Minibinder substitutions against a Paracoccaceae nuclear transport factor 2 family protein

Target, a nuclear transport factor 2 family protein from Paracoccaceae (possibly one domain of it): MTFSFRDAERRLWLEGAEAFRDLLHDDAVMTLAMPGPVMSGDAIHDSIRDLPRWDDVTFRSVREADHIATHVFAYEAEGRRDGQNLYRAACLSVWANGDDGWRLIAHSQLPGDATGERHDA

Starting binder, 70 residues: SEQEFVDRFTQRKWASYYLSGLIPTDEDYEKFLREFKEELEKSGLSEEEKKRAYEKYKEYAKMNMEVLRR

A model of the two together, with the target as the first chain:
Amino acid sequence: MTFSFRDAERRLWLEGAEAFRDLLHDDAVMTLAMPGPVMSGDAIHDSIRDLPRWDDVTFRSVREADHIATHVFAYEAEGRRDGQNLYRAACLSVWANGDDGWRLIAHSQLPGDATGERHDA
Amino acid sequence: SEQEFVDRFTQRKWASYYLSGLIPTDEDYEKFLREFKEELEKSGLSEEEKKRAYEKYKEYAKMNMEVLRR
């Protein structure tokens, strides 16, 4: 069965911690629009552990690139959760293929307007 | 180091807001500063190191509040 990067990415959003336990590379790094340090290791798992569940997610403007044992999945995410405004983020995921299959080795997530517009207040 | 302590605590508390889209309240901000100060007192850092760490964490906390609330 061919690995689906879109399906794997969707699992990360909808299933959260369970998906990250299955799919996060041990050496993965994550960047956010957060002033502060780049996350790695347990910090990534900690940040996901208590996140409220997304009810749905849509990926727009998907761009993909391949290189030896490496796959790039870039997209604009639209996350929906009842009782909240639509969440938008520009995202970049890098997947690496290894002995245990494909694993997420890098993720960047820039919340805000998916078109690059930002509220200045 | 004090920077590693600040980094770990910043990662643990603020990243989830960026990932979730939730907006921290002023009460959340005050709680996180208080919790960080409590952990600093248990850290074994010198008094000067604790002072620098607290100011750095506070700087990050203010910046994160501004970014997340835009």

The site centred on the largely hydrophobic target stretch from Met30 to Met39, and took in a neighbouring helix bearing Ala43 and Ser47, the Leu51–Pro52 loop, Arg81 and Tyr87. The binder's first helix lay across this surface, while its third helix met the target's Pro35 and Gly36. All structures and outcomes here were a model's predictions, and none was measured at the bench. Below, substituted residues belong to the binder and their contact partners to the target.

Candidate 1. Methionine went in place of Gln3, which had no lasting target contact, and tyrosine in place of Val67, which rested on Pro35. Predicted binding was stronger than for the starting binder, and this became the best design so far. Met3 stayed off the target, but Tyr67 reached Ala33, Pro111 and Arg118 and hydrogen-bonded to the Pro111 backbone. A long ring with a polar tip plausibly bridged a gap that valine could not, though neither substitution was tested alone.

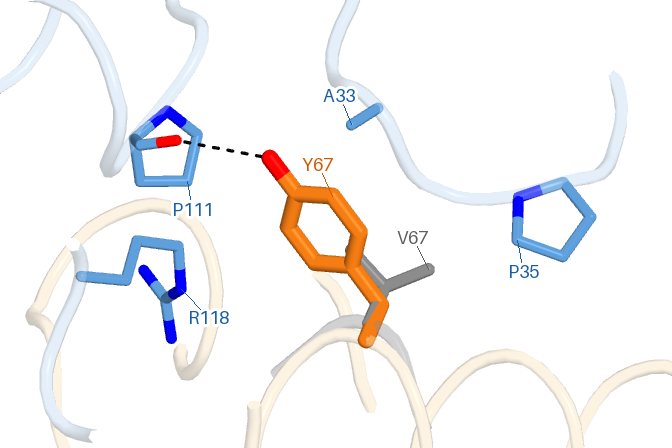
Tyrosine in place of Val67 near target Ala33, Pro35, Pro111 and Arg118, with the old side chain gray, the new one orange and target residues blue. Throughout, dashed lines are the polar contacts of just the one model drawn; the text counts only contacts that most of the models share.

Candidate 2. Proline was put in place of Tyr18, which lay against Leu32, Ala33, Met34 and Pro111 and whose backbone hydrogen-bonded to Tyr87. By the model, this candidate was far less likely to bind. No reliable binding mode emerged. Proline removed a broad aromatic surface from the hydrophobic patch and may also have distorted the helix.

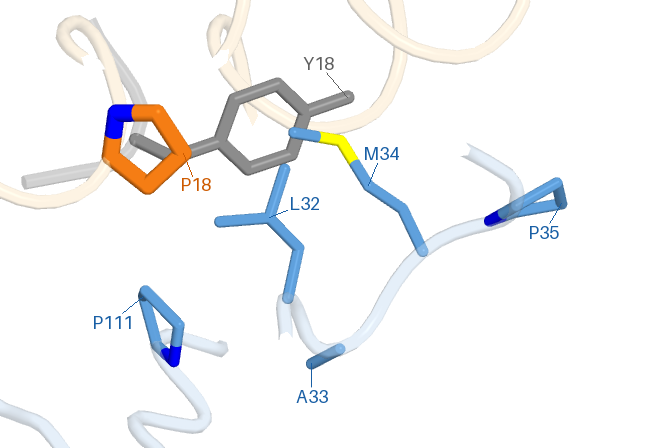
Proline in place of Tyr18, with target Leu32, Ala33, Met34 and Pro111.

Candidate 3. This had serine in place of Leu19, which contacted Leu32, Ser47, Leu51 and Gln109, and isoleucine in place of Leu22, which lay on Pro52. Predicted binding was much weaker, and the model could not place the binder with confidence. A small polar serine probably left the space between the target's leucines unfilled, although a contribution from Ile22 could not be excluded.

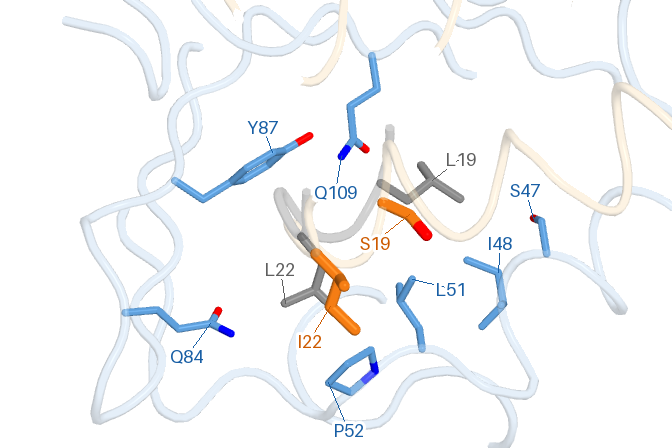
Serine in place of Leu19 and isoleucine in place of Leu22, overlaid on the earlier pose, with target Ser47, Leu51, Pro52 and Gln109.

Candidate 4. Alanine in place of Gln11 was paired with valine in place of Arg70. The glutamine had contacted Met34 and Met39 and hydrogen-bonded to the Pro37 backbone, while the arginine only grazed Asp113 and Arg118. The pair made binding less likely, by the model. Ala11 kept only Met39, Val70 had no steady partner, and binder Thr10 left Met34. Losing the glutamine's reach and amide was a plausible cause, but was not isolated.

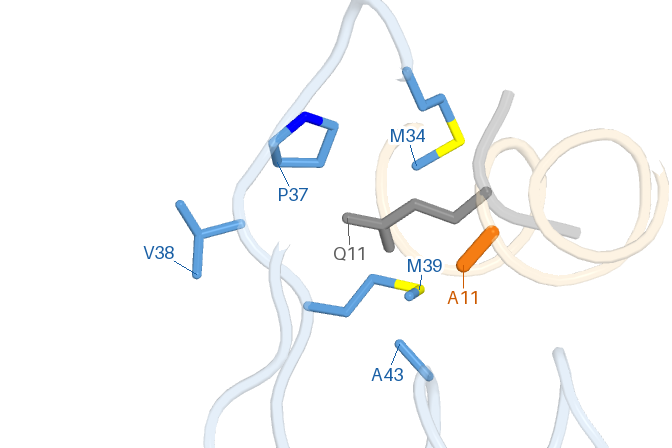
Alanine in place of Gln11, with target Met34, Pro37 and Met39.

Candidate 5. Leucine was tried in place of Gly21, which sat just past the first helix and brushed Tyr87. Predicted binding weakened sharply, leaving no dependable model of the complex. Glycine can adopt backbone angles that strain other residues, so the turn may have needed it, or there may have been no room for a side chain.

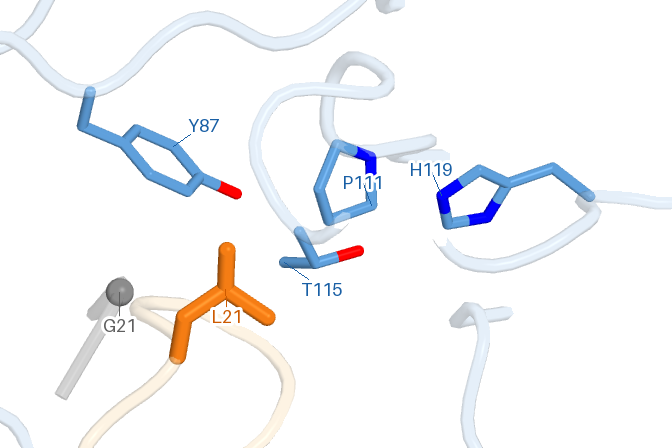
Leucine in place of Gly21, with target Tyr87, Pro111, Thr115 and His119.

Candidate 6. Lysine went in place of Asp7, which lay on Pro37, and proline in place of Ala15, which sat against Met34 and Met39. Predicted binding was about the same, and neither substitution was kept. Lys7 only skimmed Gly36, while Pro15 held both methionines and added Leu32 and Ser47. Binder Gln11 moved its hydrogen bonding from the Pro37 backbone to those of Gly36 and Val38. The compact, nonpolar proline apparently fitted, and gains and losses may have cancelled.

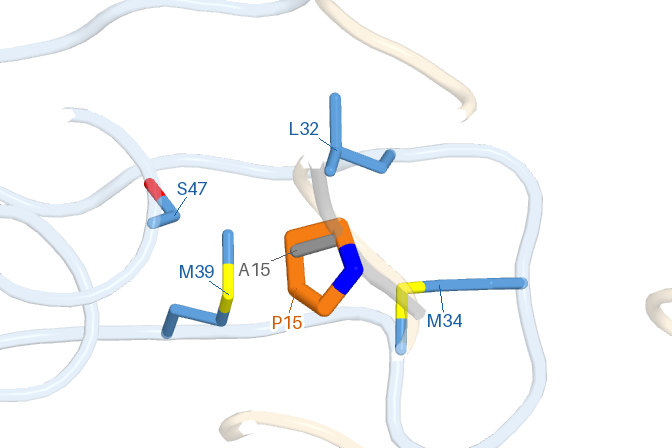
Proline in place of Ala15, with target Leu32, Met34, Met39 and Ser47.

Candidate 7. The substitutions were glycine in place of Ala15, on Met34 and Met39, and valine in place of Leu22, on Pro52. The model rated this candidate less likely to bind. Val22 still met Pro52, but Gly15 made only glancing contact with Leu32, Met34 and Ser47. New hydrogen bonds from the binder backbone to Ser47 and Gln109 did not compensate. Glycine may have left a cavity and loosened the helix, though the valine could have shared the blame.

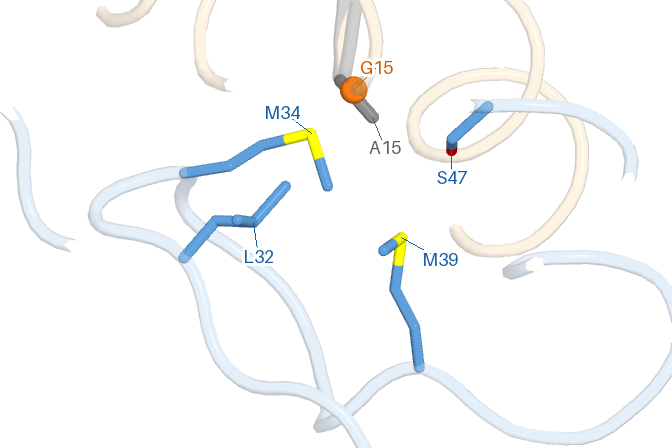
Glycine in place of Ala15, with target Leu32, Met34, Met39 and Ser47.

Candidate 8. Aspartate alone was put in place of Leu19, the residue nestled among Leu32, Ser47, Leu51 and Gln109. Binding became far less likely, by the model, which found no convincing arrangement of the chains. Burying a carboxylate between leucines costs it its water and offers no countercharge, so the result suggested a need for a hydrophobic side chain here.

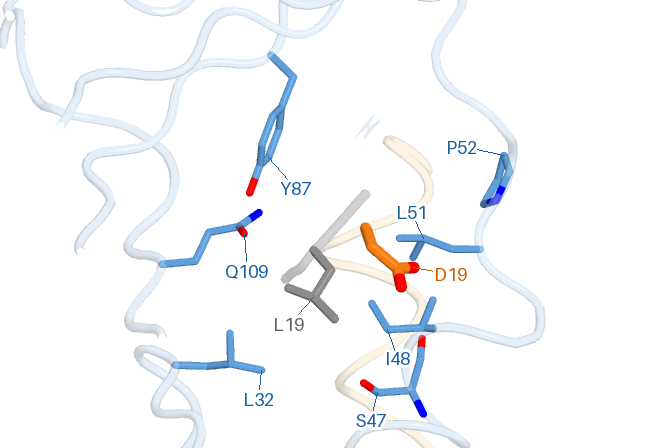
Aspartate in place of Leu19, overlaid on the earlier pose, with target Leu32, Ser47, Leu51 and Gln109.

Candidate 9. Methionine in place of Ala15, against Met34 and Met39, came with aspartate in place of Ser20, which touched Leu51 and hydrogen-bonded through its backbone to Arg81. Predicted binding was far weaker, and the binder's position was uncertain. Methionine may have overfilled a space that accepted alanine and proline, or aspartate may have been poorly suited to the nonpolar Leu51–Pro52 loop.

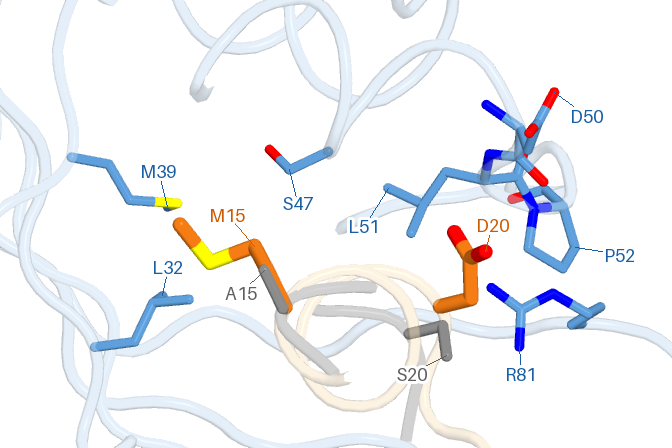
Methionine in place of Ala15 and aspartate in place of Ser20, overlaid on the earlier pose, with target Met39, Leu51, Pro52 and Arg81.

Candidate 10. Threonine was tried in place of Ser16, which lightly touched Ser47 and Leu51. Predicted binding hardly changed, and serine stayed. Thr16 made the same faint contacts, while binder Gln11 slipped off Met34 and binder Leu22 off Pro52. The extra methyl group seemed to find nothing useful to cover.

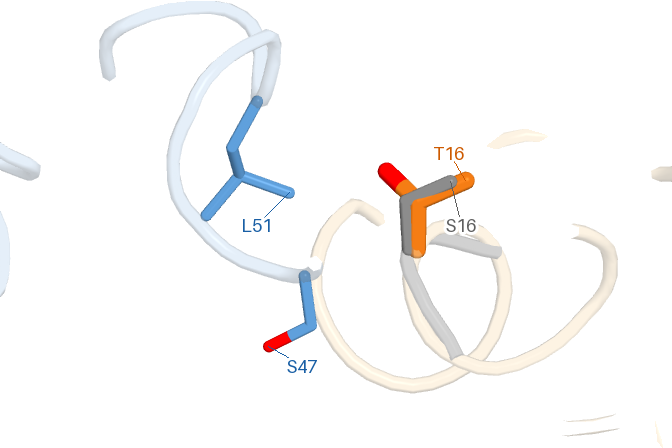
Threonine in place of Ser16, with target Ser47 and Leu51.

Candidate 11. This carried glutamate in place of Gln11, the partner of Met34, Met39 and the Pro37 backbone, and alanine in place of Arg69, which had no regular target contact. It was much less likely to bind, by the model. Glu11 lay against Pro37, Met39 and Ala43 without the hydrogen bond, and Ala69 remained off the target. Unlike glutamine, a charged glutamate cannot donate to a backbone carbonyl, which could explain the drop, although Ala69 was not tested separately.

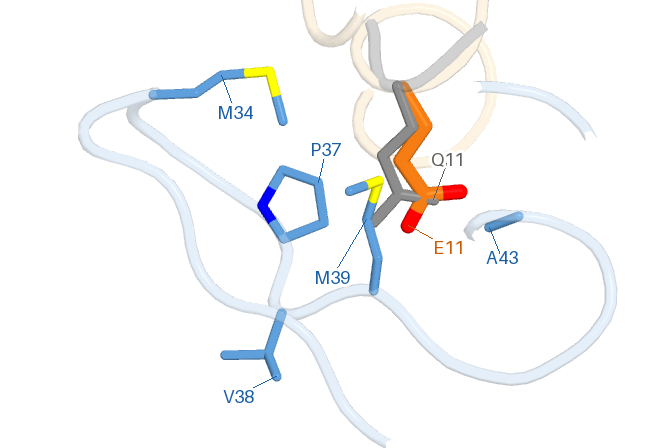
Glutamate in place of Gln11, with target Met34, Pro37, Met39 and Ala43.

Candidate 12. Leucine went in place of Thr10, which rested on Met34. The result was weaker predicted binding. Leu10 scarcely reached Met34, so a larger hydrophobic side chain brought no better packing. Its shape may have been a poor match for this edge of the target loop.

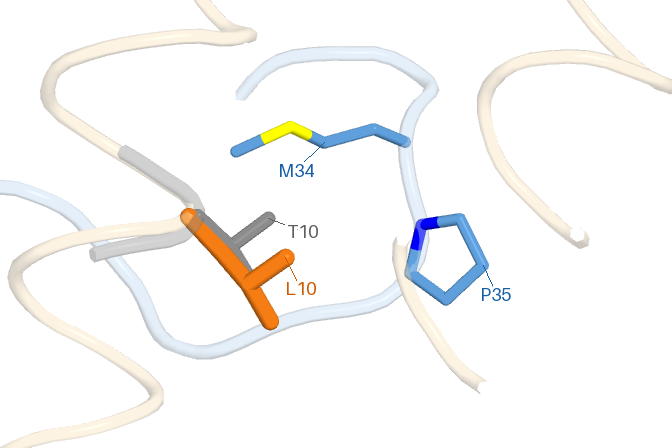
Leucine in place of Thr10, with target Met34 and Pro35.

Candidate 13. Asparagine went in place of Thr10, again the residue resting on Met34. By the model, this candidate was far more likely to bind, and it became the best design so far. Asn10 kept Met34 and hydrogen-bonded to the Pro35 backbone. Elsewhere in the binder, Arg70 gained a hydrogen bond to the Gly112 backbone and Gln11 lost its bond to Pro37. The short amide probably had the right reach to satisfy an exposed carbonyl, which leucine could not do.

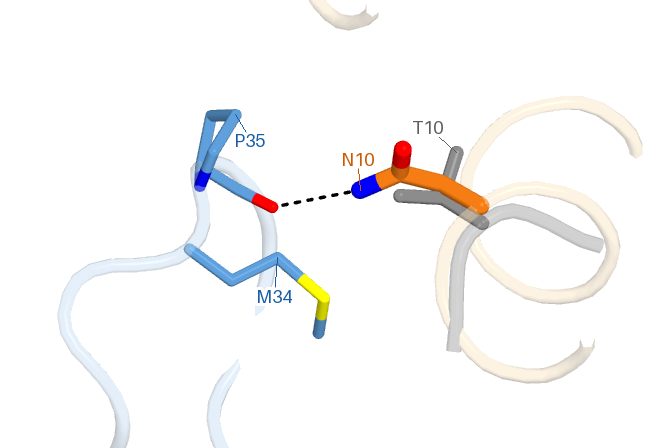
Asparagine in place of Thr10, with target Met34 and Pro35.

Candidate 14. Tyrosine in place of Arg8, which had no consistent target contact, was combined with proline in place of Ser16, which grazed Ser47 and Leu51. Predicted binding strengthened, and both were carried into the new best design so far. Tyr8 stayed clear of the target, while Pro16 settled against Ser47. Binder Arg12 now lay on Ala43 and formed a salt bridge with Asp46, and binder Gln11 regained its Pro37 bond. A small adjustment of the helix may have brought these together, but neither substitution could be credited alone.

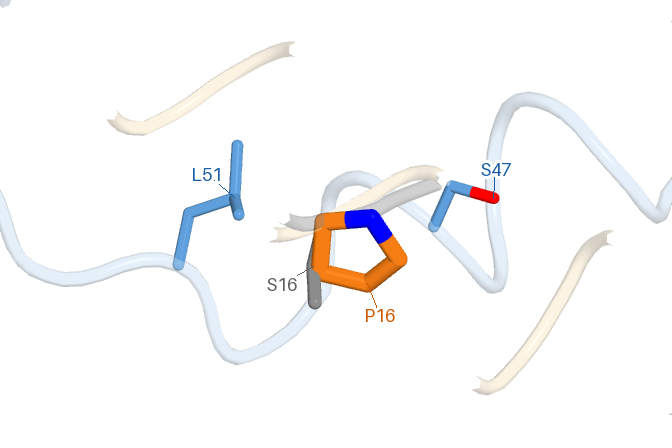
Proline in place of Ser16, with target Ser47 and Leu51.

Candidate 15. Valine was put in place of Leu22, which lay on Pro52. The candidate was about as likely to bind as before, by the model, and leucine was retained. Val22 only brushed Pro52 and Arg81, suggesting that close packing here mattered little. In hindsight, this made Gly15 the likelier cause of the decline in candidate 7.

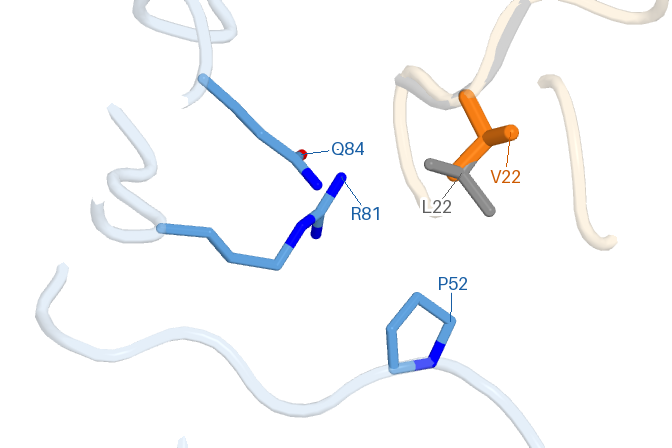
Valine in place of Leu22, with target Pro52, Arg81 and Gln84.

Candidate 16. Tryptophan was tried in place of Arg70, which by now hydrogen-bonded to the backbones of Pro111 and Gly112 and lay against Asp113. Predicted binding fell steeply. Trp70 made only slight contact with His119 and Asp120, and binder Arg12 lost Ala43 and its salt bridge to Asp46. A bulky indole probably could not stand in for a flexible, positive hydrogen-bond donor beside carbonyls and an aspartate.

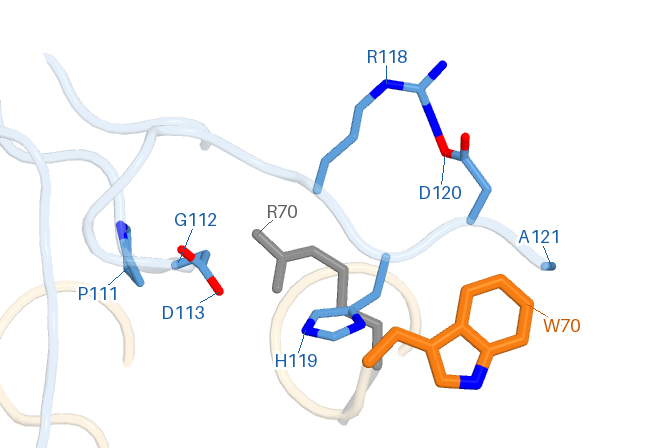
Tryptophan in place of Arg70, with target Pro111, Gly112, Asp113, His119 and Asp120.

Candidate 17. Arginine went in place of Tyr18, which covered Leu32, Ala33 and Met34, and aspartate in place of Ser20, which touched Pro52. The old residues' backbones had hydrogen-bonded to Tyr87 and Arg81, respectively. The model judged binding far less likely and gave no trustworthy complex. Both substitutions brought charge to mostly nonpolar surface, and either could have been responsible.

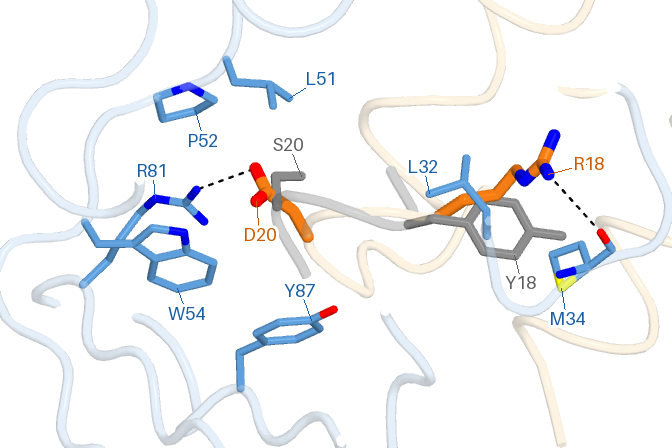
Arginine in place of Tyr18 and aspartate in place of Ser20, with target Leu32, Met34, Pro52, Arg81 and Tyr87.

Candidate 18. This had aspartate in place of Tyr18, on Leu32, Ala33 and Met34, and asparagine in place of Leu19, which contacted Met30, Leu32 and Leu51 and hydrogen-bonded through its backbone to Gln109. Much weaker binding was predicted, with no well-defined placement of the binder. Short polar side chains presumably could not cover the hydrophobic centre of the site, in keeping with earlier candidates at both positions.

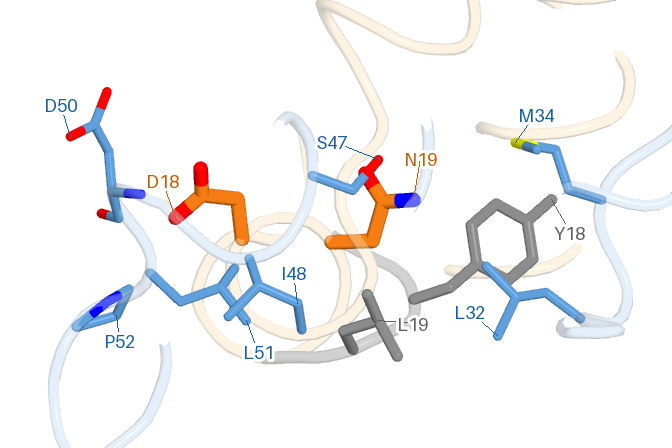
Aspartate in place of Tyr18 and asparagine in place of Leu19, overlaid on the earlier pose, with target Leu32, Met34, Ser47 and Leu51.

Candidate 19. Tyrosine in place of Ser20, which met Pro52 and Arg81, was paired with phenylalanine in place of Tyr67, which lay on Ala33 and Pro111 and hydrogen-bonded to the Pro111 backbone. This candidate was far less likely to bind, by the model. Tyr20 added Leu51 and Trp54, while Phe67 kept its packing but lacked the hydrogen bond. Binder Tyr8 took over Ala43 and Asp46 from binder Arg12, ending the salt bridge, and binder Ala15 left Met34. The new bulk may have shifted the helix, or the missing hydroxyl may have loosened the hold on Pro111.

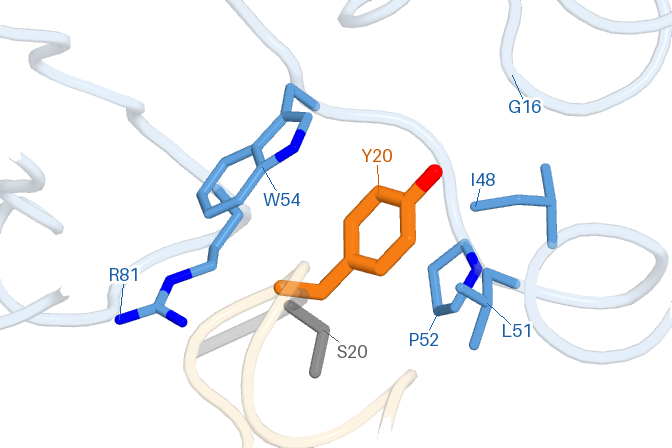
Tyrosine in place of Ser20, with target Leu51, Pro52, Trp54 and Arg81.

The best design overall was candidate 14, which carried Met3, Tyr8, Asn10, Pro16 and Tyr67. Its predicted binding was far stronger than that of the starting binder, and its interface was modelled with confidence.

Final binder: SEMEFVDYFNQRKWAPYYLSGLIPTDEDYEKFLREFKEELEKSGLSEEEKKRAYEKYKEYAKMNMEYLRR

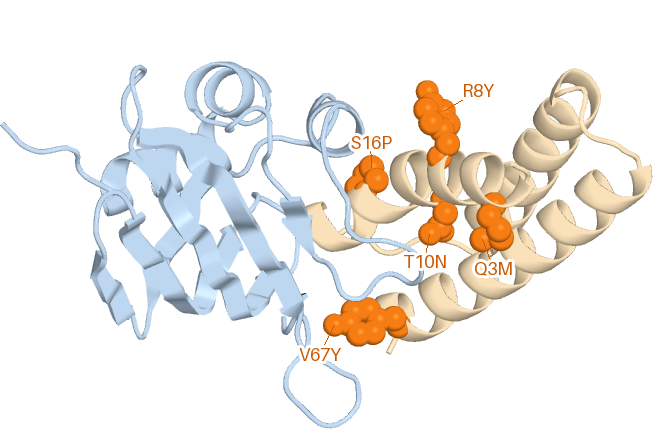
The whole final complex, with the target pale blue, the binder pale orange and side chains that differ from the start as orange spheres.

The predictions favored a hydrophobic centre, with binder Tyr18 and Leu19 covering the target's Met30, Leu32, Ala33, Met34 and Leu51. Nearby, they favored small binder residues: alanine or proline at 15, serine at 20 and glycine at 21. Around that centre, they favored side chains able to hydrogen-bond to the target backbone, namely Asn10 to Pro35, Gln11 to Pro37, Tyr67 to Pro111, and Arg70 to Pro111 and Gly112. Asn10 was the only gain traced to a single substitution. Binder Pro16 on target Ser47 and the salt bridge from binder Arg12 to target Asp46 accompanied a further gain, while position 22 tolerated a smaller hydrophobic residue.

The predictions argued against leucine at binder positions 10 and 21, proline at 18, aspartate at 19 and tryptophan at 70. On the weaker evidence of paired substitutions, they also argued against charge at 18, small polar residues at 19, aspartate or tyrosine at 20, glycine or methionine at 15, and giving up the amide at 11 or the hydroxyl at 67.